# Fitting a minibinder to an acidic, aromatic surface

This site on an SMI1/KNR4 family protein posed a mixed chemical problem. Aromatic rings, which favor being buried, lay among acidic side chains, which give up their water reluctantly. A binder had to cover the rings without stranding the charges.

Target sequence: MTDFIKKDCTLDHQLIRDRNFAARIFPEFPSEEEIALVAARIGAGEIDFAAYEFGQPPRHFASQPVGPMLDALFENSPYGLLVHFSGHDLWIWAPEDHEYLVVFGDSNLVQAIERSDIFSYSFADYLGSGALSQATVTHLRGMASNYTIG

The starting design, a 94-residue minibinder: GIPPEYRKKLDEIKRELEELLKSLREDEFTPENKVIKENEYMEKLLPIKNRLWDVMREALKEGVTGEEFKKMVKELIKKVKSIGKMIVREGRQN

Here is the predicted structure of the unmutated complex.
Amino acid sequence: MTDFIKKDCTLDHQLIRDRNFAARIFPEFPSEEEIALVAARIGAGEIDFAAYEFGQPPRHFASQPVGPMLDALFENSPYGLLVHFSGHDLWIWAPEDHEYLVVFGDSNLVQAIERSDIFSYSFADYLGSGALSQATVTHLRGMASNYTIG
Amino acid sequence: GIPPEYRKKLDEIKRELEELLKSLREDEFTPENKVIKENEYMEKLLPIKNRLWDVMREALKEGVTGEEFKKMVKELIKKVKSIGKMIVREGRQN
């Protein structure tokens, strides 16, 4: 599996561009329900994932049916998570701070997920809510610039 | 089981989410106030969500992984996401 996560535990947006993949950023961490809905929408029966902690090798969890895998994801939610929908070019990256998530991969799949309304509110609405400090808004706008691709 | 200290925190989070949901259902979003109302409700929701996340992170790092704990936290996450959806939809519909 190609490692989209750099040594500093950040998603490599240039690699996404080089692969002619698309990416979309959404607010906050992905729930179990949201992951299951993505899997169902694209017809993925299994997922695999890797857990990332700065200064440590990533821990890989081999492909399993979605149901059992959701429990493993929950137990590893304190870490950065790269979720892969097995057999499909679609991933979800959720950094350790869980302020945002990125759906990336095949352009048609990413667009289908974006249109599906699975993720409750747009990143623009999140940033405009008034609930975040200006410094946080500025930082997250930078992330949106990196992870809005295609 | 859920360790008593985490159950207390999760019960409080649950109560706050239920109160917020009740307020949201009883409120009226209009074209004139929808942006202000959306902001006000998100300002109330986000701290509750952050406390839930802190409880999750602390408990999971201490090895609390019992089925009752996981079920309760997962239900609260669903409630947070549902309330967030409702806030945004009310703001957009008016």
């Amino acid at each position: 599996m190609t490692d989209f996560i750099k040594k500093d535990c950040t998603l490599d947006h240039q690699l996404i561009r080089d692969r002619n993949f698309a990416a979309r950023i959404f607010p906050e961490f992905p729930s179990e329900e949201e992951i299951a809905l993505v899997a169902a929408r694209i017809g993925a029966g299994e997922i695999d994932f890797a857990a990332y902690e700065f200064g440590q090798p990533p821990r890989h969890f081999a492909s399993q049916p979605v149901g059992p895998m959701l429990d493993a994801l929950f137990e590893n939610s304190p870490y950065g998570l790269l979720v892969h929908f097995s057999g499909h070019d679609l991933w979800i990256w959720a950094p350790e701070d869980h302020e945002y998530l990125v759906v990336f991969g095949d352009s048609n799949l990413v667009q289908a997920i974006e249109r599906s309304d699975i993720f409750s509110y747009s990143f623009a609405d999140y940033l405009g809510s008034g609930a975040l400090s200006q410094a946080t808004v500025t930082h997250l706008r930078g992330m949106a610039s990196n992870y809005t691709i295609g | 089981g859920i360790p008593p200290e985490y159950r207390k925190k999760l019960d409080e989070i649950k109560r706050e989410l239920e109160e917020l949901l009740k307020s949201l259902r009883e409120d009226e979003f209009t074209p004139e106030n929808k942006v202000i109302k959306e902001n006000e409700y998100m300002e109330k929701l986000l701290p509750i969500k952050n406390r839930l996340w802190d409880v999750m992170r602390e408990a999971l790092k201490e090895g609390v992984t019992g089925e009752e704990f996981k079920k309760m936290v997962k239900e609260l996450i669903k409630k947070v996401k549902s309330i967030g959806k409702m806030i945004v939809r009310e703001g957009r519909q008016n």

Every structure here was predicted, and every verdict on binding was computed from those models, not measured. Each trial made replacements in the current lead, the best design up to that point, and was compared with it.

## Along the binder's second and third helices

Trial 1 combined N39R, K74Y and R92N. Asn39 had touched target Ser129, Arg92 had grazed target Asp125, and Lys74 had lain against target Phe74 while forming salt bridges with target Glu32 and Asp71. Predicted binding was weaker, and the binder could not be placed reliably. Losing the charge at position 74 was one plausible cause.

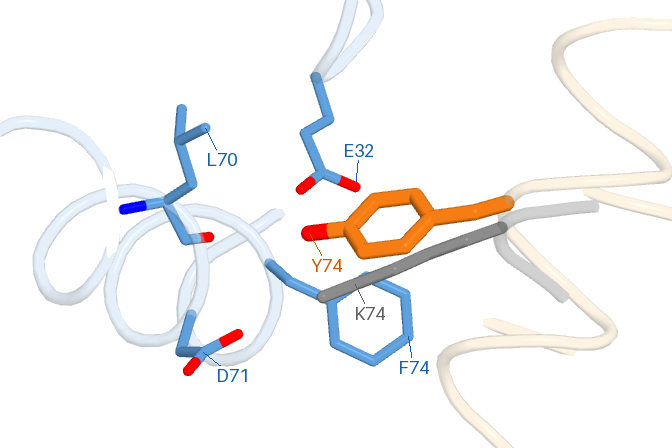
K74Y beside target Glu32, Asp71 and Phe74, with the old side chain gray, the new one orange and target residues blue. Here and below, any dashes link polar atoms that lie close in one sampled model; the text goes by what most predictions agree on, which may be fewer bonds.

Trial 2 made I77M, K85M and R92I. Lys85 had rested on target Ser120, while Ile77 only brushed target Ser31 and Phe74, and Arg92 target Asp125. Predicted binding weakened, with no dependable model of the complex to explain why.

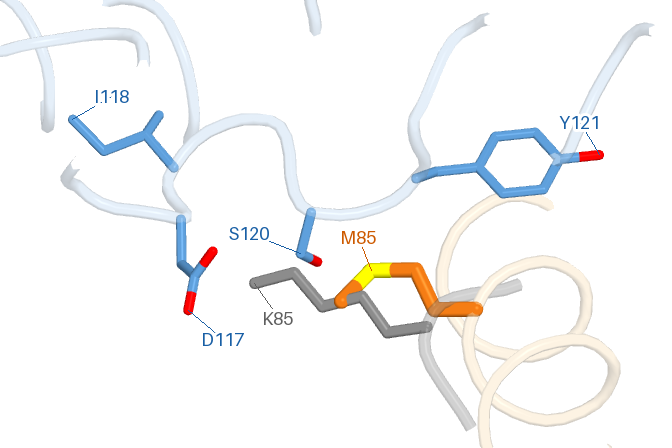
K85M near target Asp117, Ser120 and Tyr121.

Trial 3 changed that glancing contact with target Asp125 alone, through R92H. Predicted binding stayed about the same. Histidine skimmed the same aspartate, suggesting that the arginine contributed little in this arrangement.

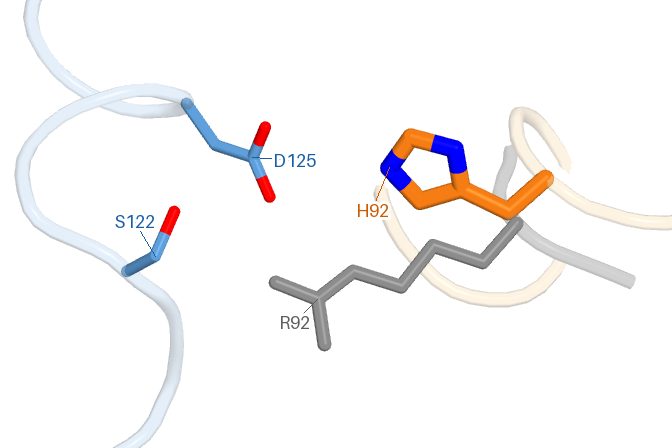
R92H near target Ser122 and Asp125.

In trial 4, N39S altered the contact with target Ser129, while M56L and V73M exchanged residues lying against target Phe74. The result was weaker predicted binding and an uncertain placement. Even hydrophobic swaps may have spoiled the fit around the ring, though the serine could also have been responsible.

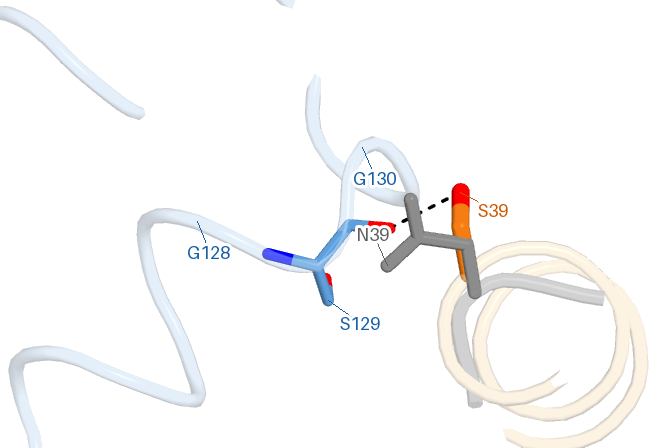
N39S beside target Gly128, Ser129 and Gly130.

Trial 5 brought L60K, T65N and R92L. Leu60 had covered target Phe74 and Pro78, Thr65 in the binder's loop had met target Glu75, and Arg92 had grazed target Asp125. Predicted binding was far weaker. No reliable complex emerged, but placing a charged lysine against a nonpolar patch was a likely cost.

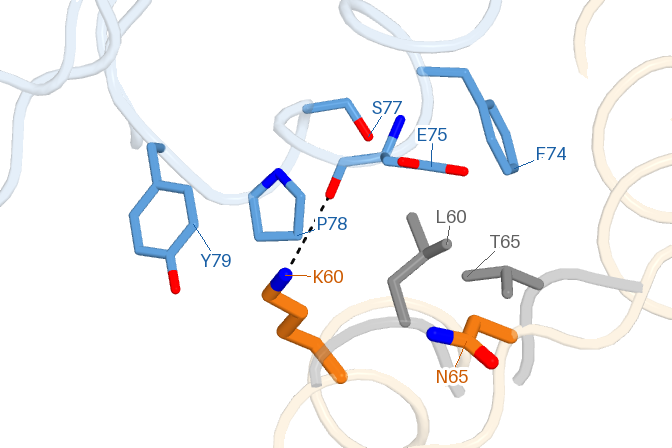
L60K and T65N near target Phe74, Glu75 and Pro78.

## Around target Phe74 and the flanking acids

Trial 6, still working from the starting design, introduced V35K, M56F and K74R. Val35 had no steady partner, Met56 touched target Phe74, and Lys74 paired with target Glu32 and Asp71. Predicted binding became far stronger, making this the current lead.

Lys35 formed a salt bridge with target Asp125, Phe56 spanned target Phe74 and Pro78, and Arg74 kept the existing salt bridges. Elsewhere, binder Lys49 gained a hydrogen bond to the backbone of target His98. An added charge pair, a broad ring and arginine's more spread-out hydrogen-bonding group could each have helped, but their contributions were not separated.

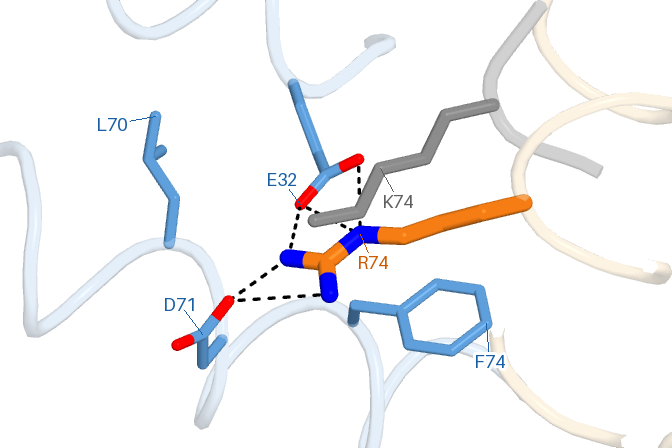
K74R with target Glu32, Asp71 and Phe74.

Trial 7 applied K35S, K49F and F56S. Lys35 had paired with target Asp125, and Phe56 had covered target Phe74 and Pro78. Lys49 had a salt bridge with target Glu28 and also met target Phe29 and His98. Far weaker predicted binding followed, without a trustworthy placement. Removing both charges and a large nonpolar surface probably loosened the second helix along its length.

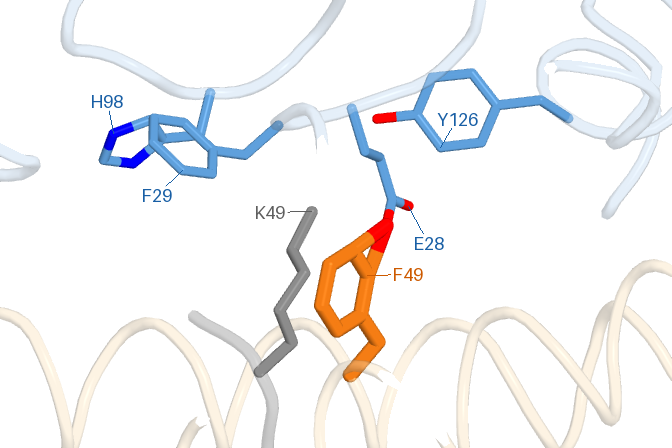
K49F among target Glu28, Phe29, His98 and Tyr126.

## The stretch from target Ser120 to Ala131

Trial 8 made only E38A, in the second helix. Glu38 had no lasting contact in the current lead, although it had sat near target Asp125 in the starting design. Predicted binding was stronger, and the replacement was carried forward.

The binder shifted, setting Ala38 against target Ala131. Binder Lys35 traded its salt bridge for a hydrogen bond to the backbone of target Gly128. Removing a negative charge near an acidic surface probably favored this new seating.

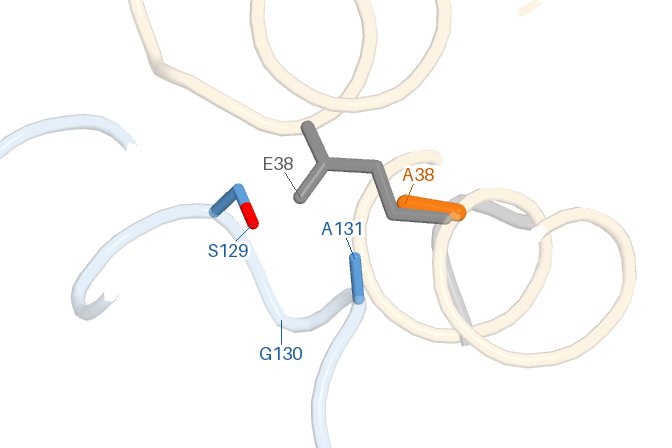
E38A near target Ser129, Gly130 and Ala131, with the old binder laid onto the new pose.

Trial 9 combined R57K, R89M and R92L. Arg57 had hydrogen-bonded to the backbone of target Pro78, and Arg89 had scarcely reached target Ser120. Arg92 by now had a salt bridge with target Asp125 and contacts with target Gly128 and Ser129. Predicted binding strengthened, and all three replacements entered the current lead.

Lys57 paired with target Glu96 and lay along target Pro78 and Tyr79. Met89 settled on target Tyr121, and Leu92 on target Asp125 and Ser129. The new charge pair and nonpolar packing apparently outweighed the polar contacts given up.

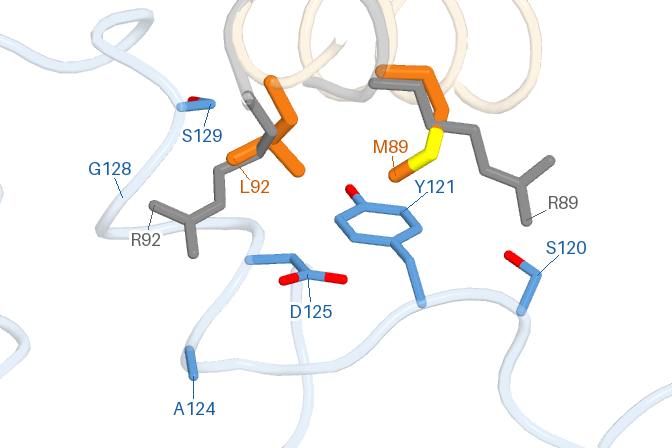
R92L and R89M along target Ser120, Tyr121, Asp125 and Ser129.

Trial 10 tested V88R in the third helix, where valine nestled against target Tyr121, Tyr126 and Ser129. Predicted binding came out weaker. Arginine kept those neighbors and reached target Glu28, but binder Lys49 lost its own salt bridge to that acid. The bridge had merely changed hands, and a long, charged side chain may have been costly to house beside the tyrosines.

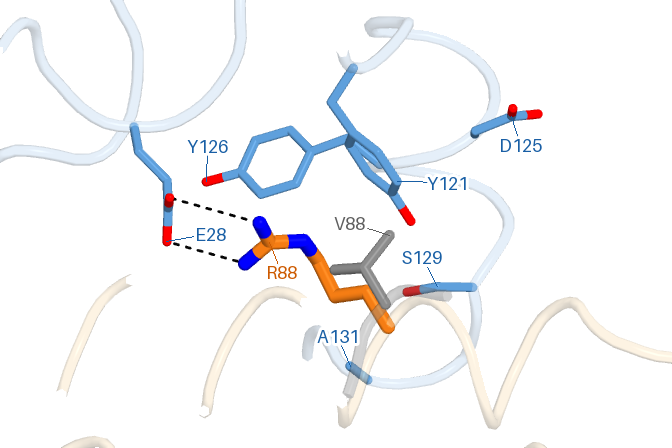
V88R with target Glu28, Tyr121, Tyr126 and Ser129.

## The face of the binder's second helix

Trial 11, F56Y, added a hydroxyl to the ring covering target Phe74 and Pro78. Predicted binding was essentially unchanged. Tyrosine preserved the packing and hydrogen-bonded to the backbone of target Phe74, perhaps only repaying the cost of taking its hydroxyl out of water.

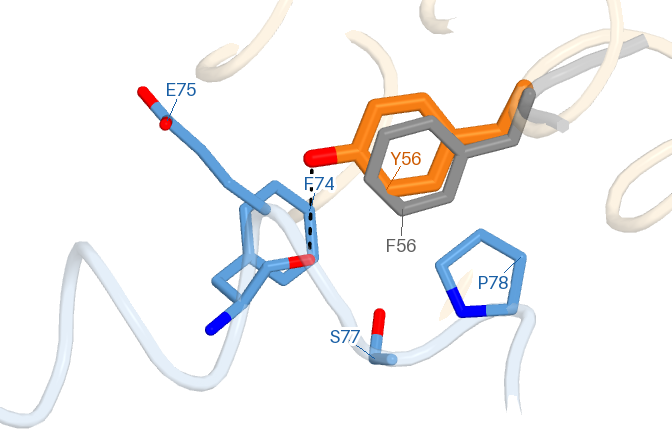
F56Y beside target Phe74 and Pro78.

Trial 12 made A38K and M42L, at positions touching target Ala131, together with F56I over target Phe74 and Pro78. Binding was predicted to be far weaker. The binder moved: Lys38 paired with target Asp125, Leu42 met target Tyr121, Asp125 and Ser129, and binder Lys35 lost its hold on target Gly128 through Gly130. Ile56 no longer reached target Pro78. Either the displacement or the missing ring could have outweighed the new salt bridge.

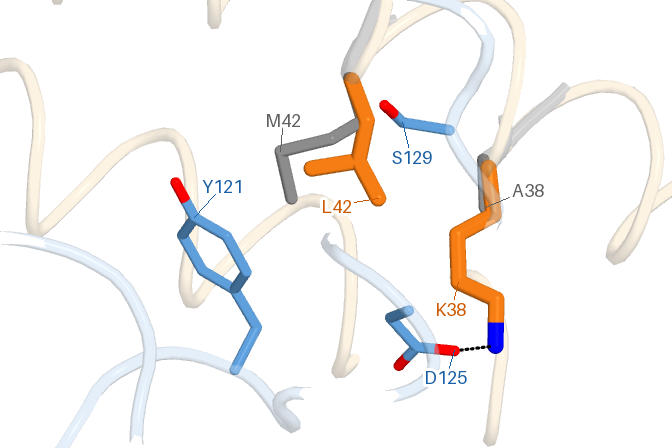
M42L and A38K near target Tyr121, Asp125 and Ser129, with the old binder laid onto the new pose.

With A38I, trial 13 enlarged the side chain facing target Ala131. Predicted binding held steady. Isoleucine kept that contact while binder Lys35 let go of target Gly128 through Gly130, suggesting that this lysine's grip was dispensable.

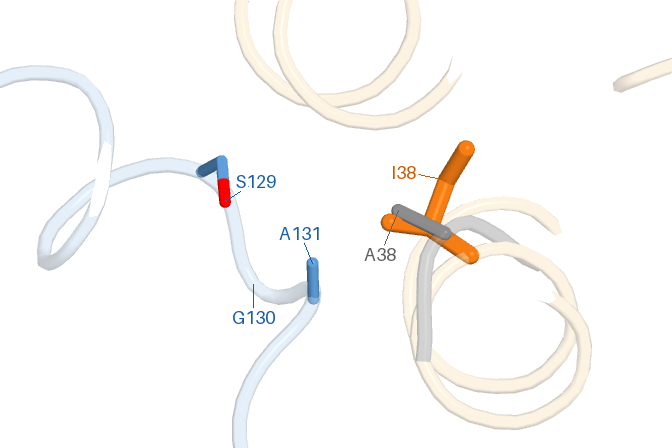
A38I next to target Ser129, Gly130 and Ala131.

## Charged and nonpolar contacts across both helices

Trial 14 comprised K35R, R74K and K85E. Lys35 had bonded to the backbone of target Gly128, Arg74 had paired with target Glu32 and Asp71, and Lys85 had leaned on target Ser120 and Tyr121. There was no clear change in predicted binding. Arg35 and Lys74 retained those polar links, and Glu85 hydrogen-bonded to target Ser120. Either positive residue seemed to serve at positions 35 and 74.

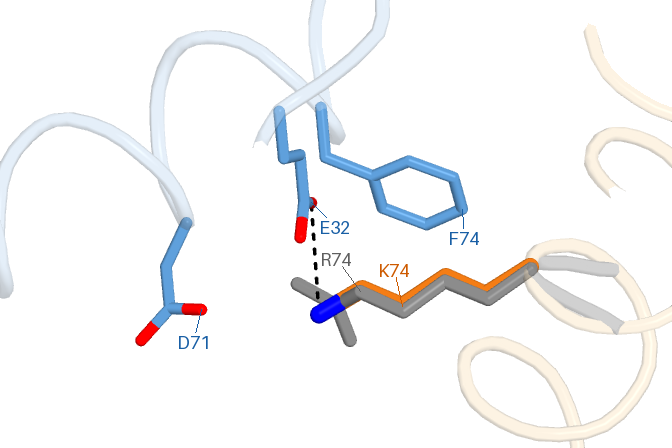
R74K with target Glu32, Asp71 and Phe74.

Trial 15 joined K70H, V88T and L92V. Lys70 had formed salt bridges with target Asp71 and Glu75, Val88 had touched target Tyr121, Tyr126 and Ser129, and Leu92 target Asp125 and Ser129. Predicted binding remained comparable. His70 lay against target Phe74 and Glu75 without the bridges, Thr88 exchanged target Tyr126 for Asp125, and Val92 kept leucine's partners. Packing may have been enough at these positions.

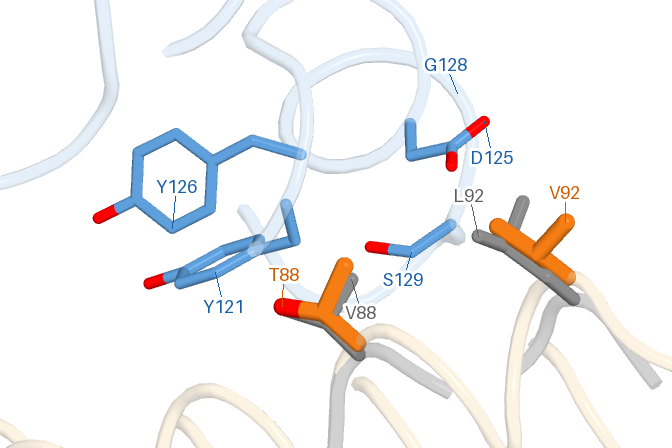
V88T and L92V near target Tyr121, Asp125, Tyr126 and Ser129.

Trial 16 returned to the contact with target Ala131 through A38M. This left predicted binding about level. Methionine touched the same alanine, implying that there was room for a larger nonpolar group but little reward for it.

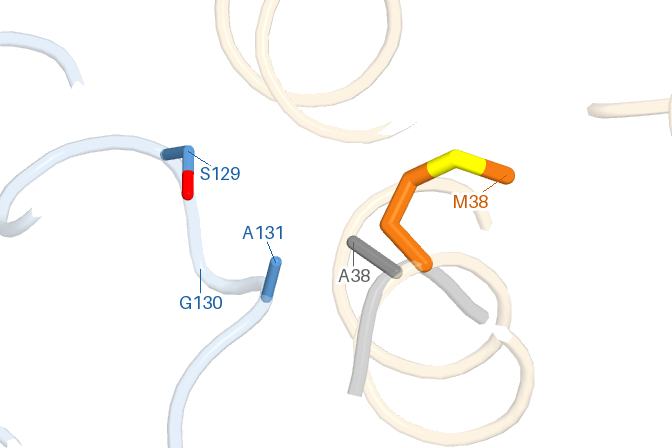
A38M next to target Ser129, Gly130 and Ala131.

Trial 17 grouped A38K, K49F and R74M. Ala38 had met target Ala131, Lys49 had paired with target Glu28, and Arg74 with target Glu32 and Asp71. Predicted binding was much weaker. Lys38 hydrogen-bonded to the backbone of target Ser129, Phe49 rested on target Phe29 and His98, and Met74 on target Glu32 and Phe74. The salt bridges from positions 49 and 74 were gone, and leaving those acids unpaired was probably costly, although Lys38 may have contributed.

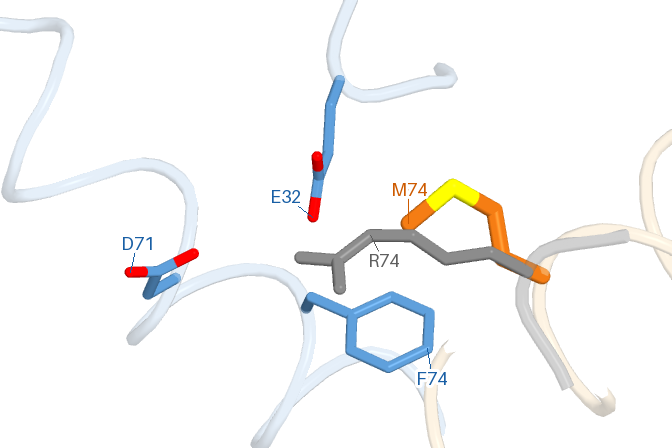
R74M with target Glu32, Asp71 and Phe74.

Trial 18 made W53F, V88I and L92K. Trp53 had sat among target Phe29, Ser77, Pro78 and His98, Val88 by target Tyr121 and Tyr126, and Leu92 on target Asp125 and Ser129. Predicted binding hardly moved. Phe53 and Ile88 kept their predecessors' neighbors, and Lys92 paired with target Asp125. That may have offset the loss of the bridge between binder Lys49 and target Glu28.

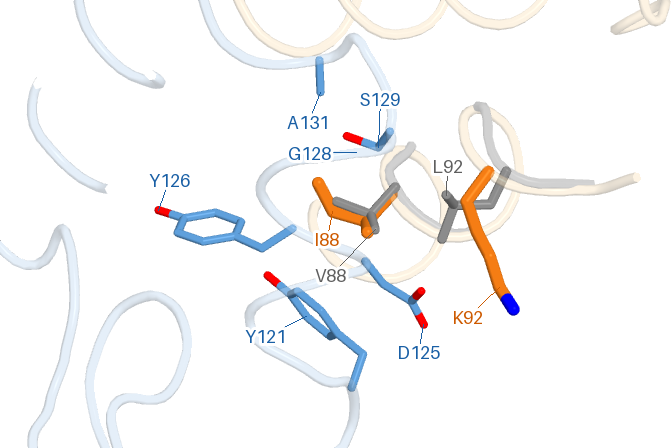
V88I and L92K near target Tyr121, Asp125, Tyr126 and Ser129.

## The whole interface

The best design overall came from trial 9, with far stronger predicted binding than the start and a confidently modelled interface. It carried V35K, E38A, M56F, R57K, K74R, R89M and R92L.

Final sequence: GIPPEYRKKLDEIKRELEELLKSLREDEFTPENKKIKANEYMEKLLPIKNRLWDVFKEALKEGVTGEEFKKMVRELIKKVKSIGKMIVMEGLQN

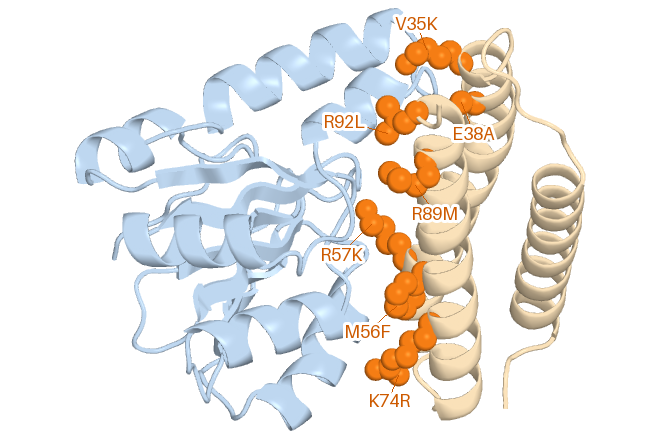
The final complex, with the target pale blue, the binder pale orange and side chains that differ from the start shown as orange spheres.

The predictions favored a nonpolar center, with aromatic rings at binder positions 53 and 56, joined by Leu60 and Val73, covering the target's Phe74 and Pro78 patch. Around it they favored positive side chains facing acids: binder Lys49 by target Glu28, Lys57 by target Glu96, and lysine or arginine at 74 by target Glu32 and Asp71. Binder Lys81 also paired with target Glu34, but was never varied. Toward target Tyr121 and Ala131, the models preferred a nonpolar residue at binder position 38 and a compact, uncharged one at 88, while position 92 was permissive.

The clearest things to avoid were glutamate at 38 and arginine at 88, each isolated by a single replacement. On the less direct evidence of combined replacements, the predictions also disfavored a charge at 60, losing the ring at 56, and stripping the positive charges from 49 and 74.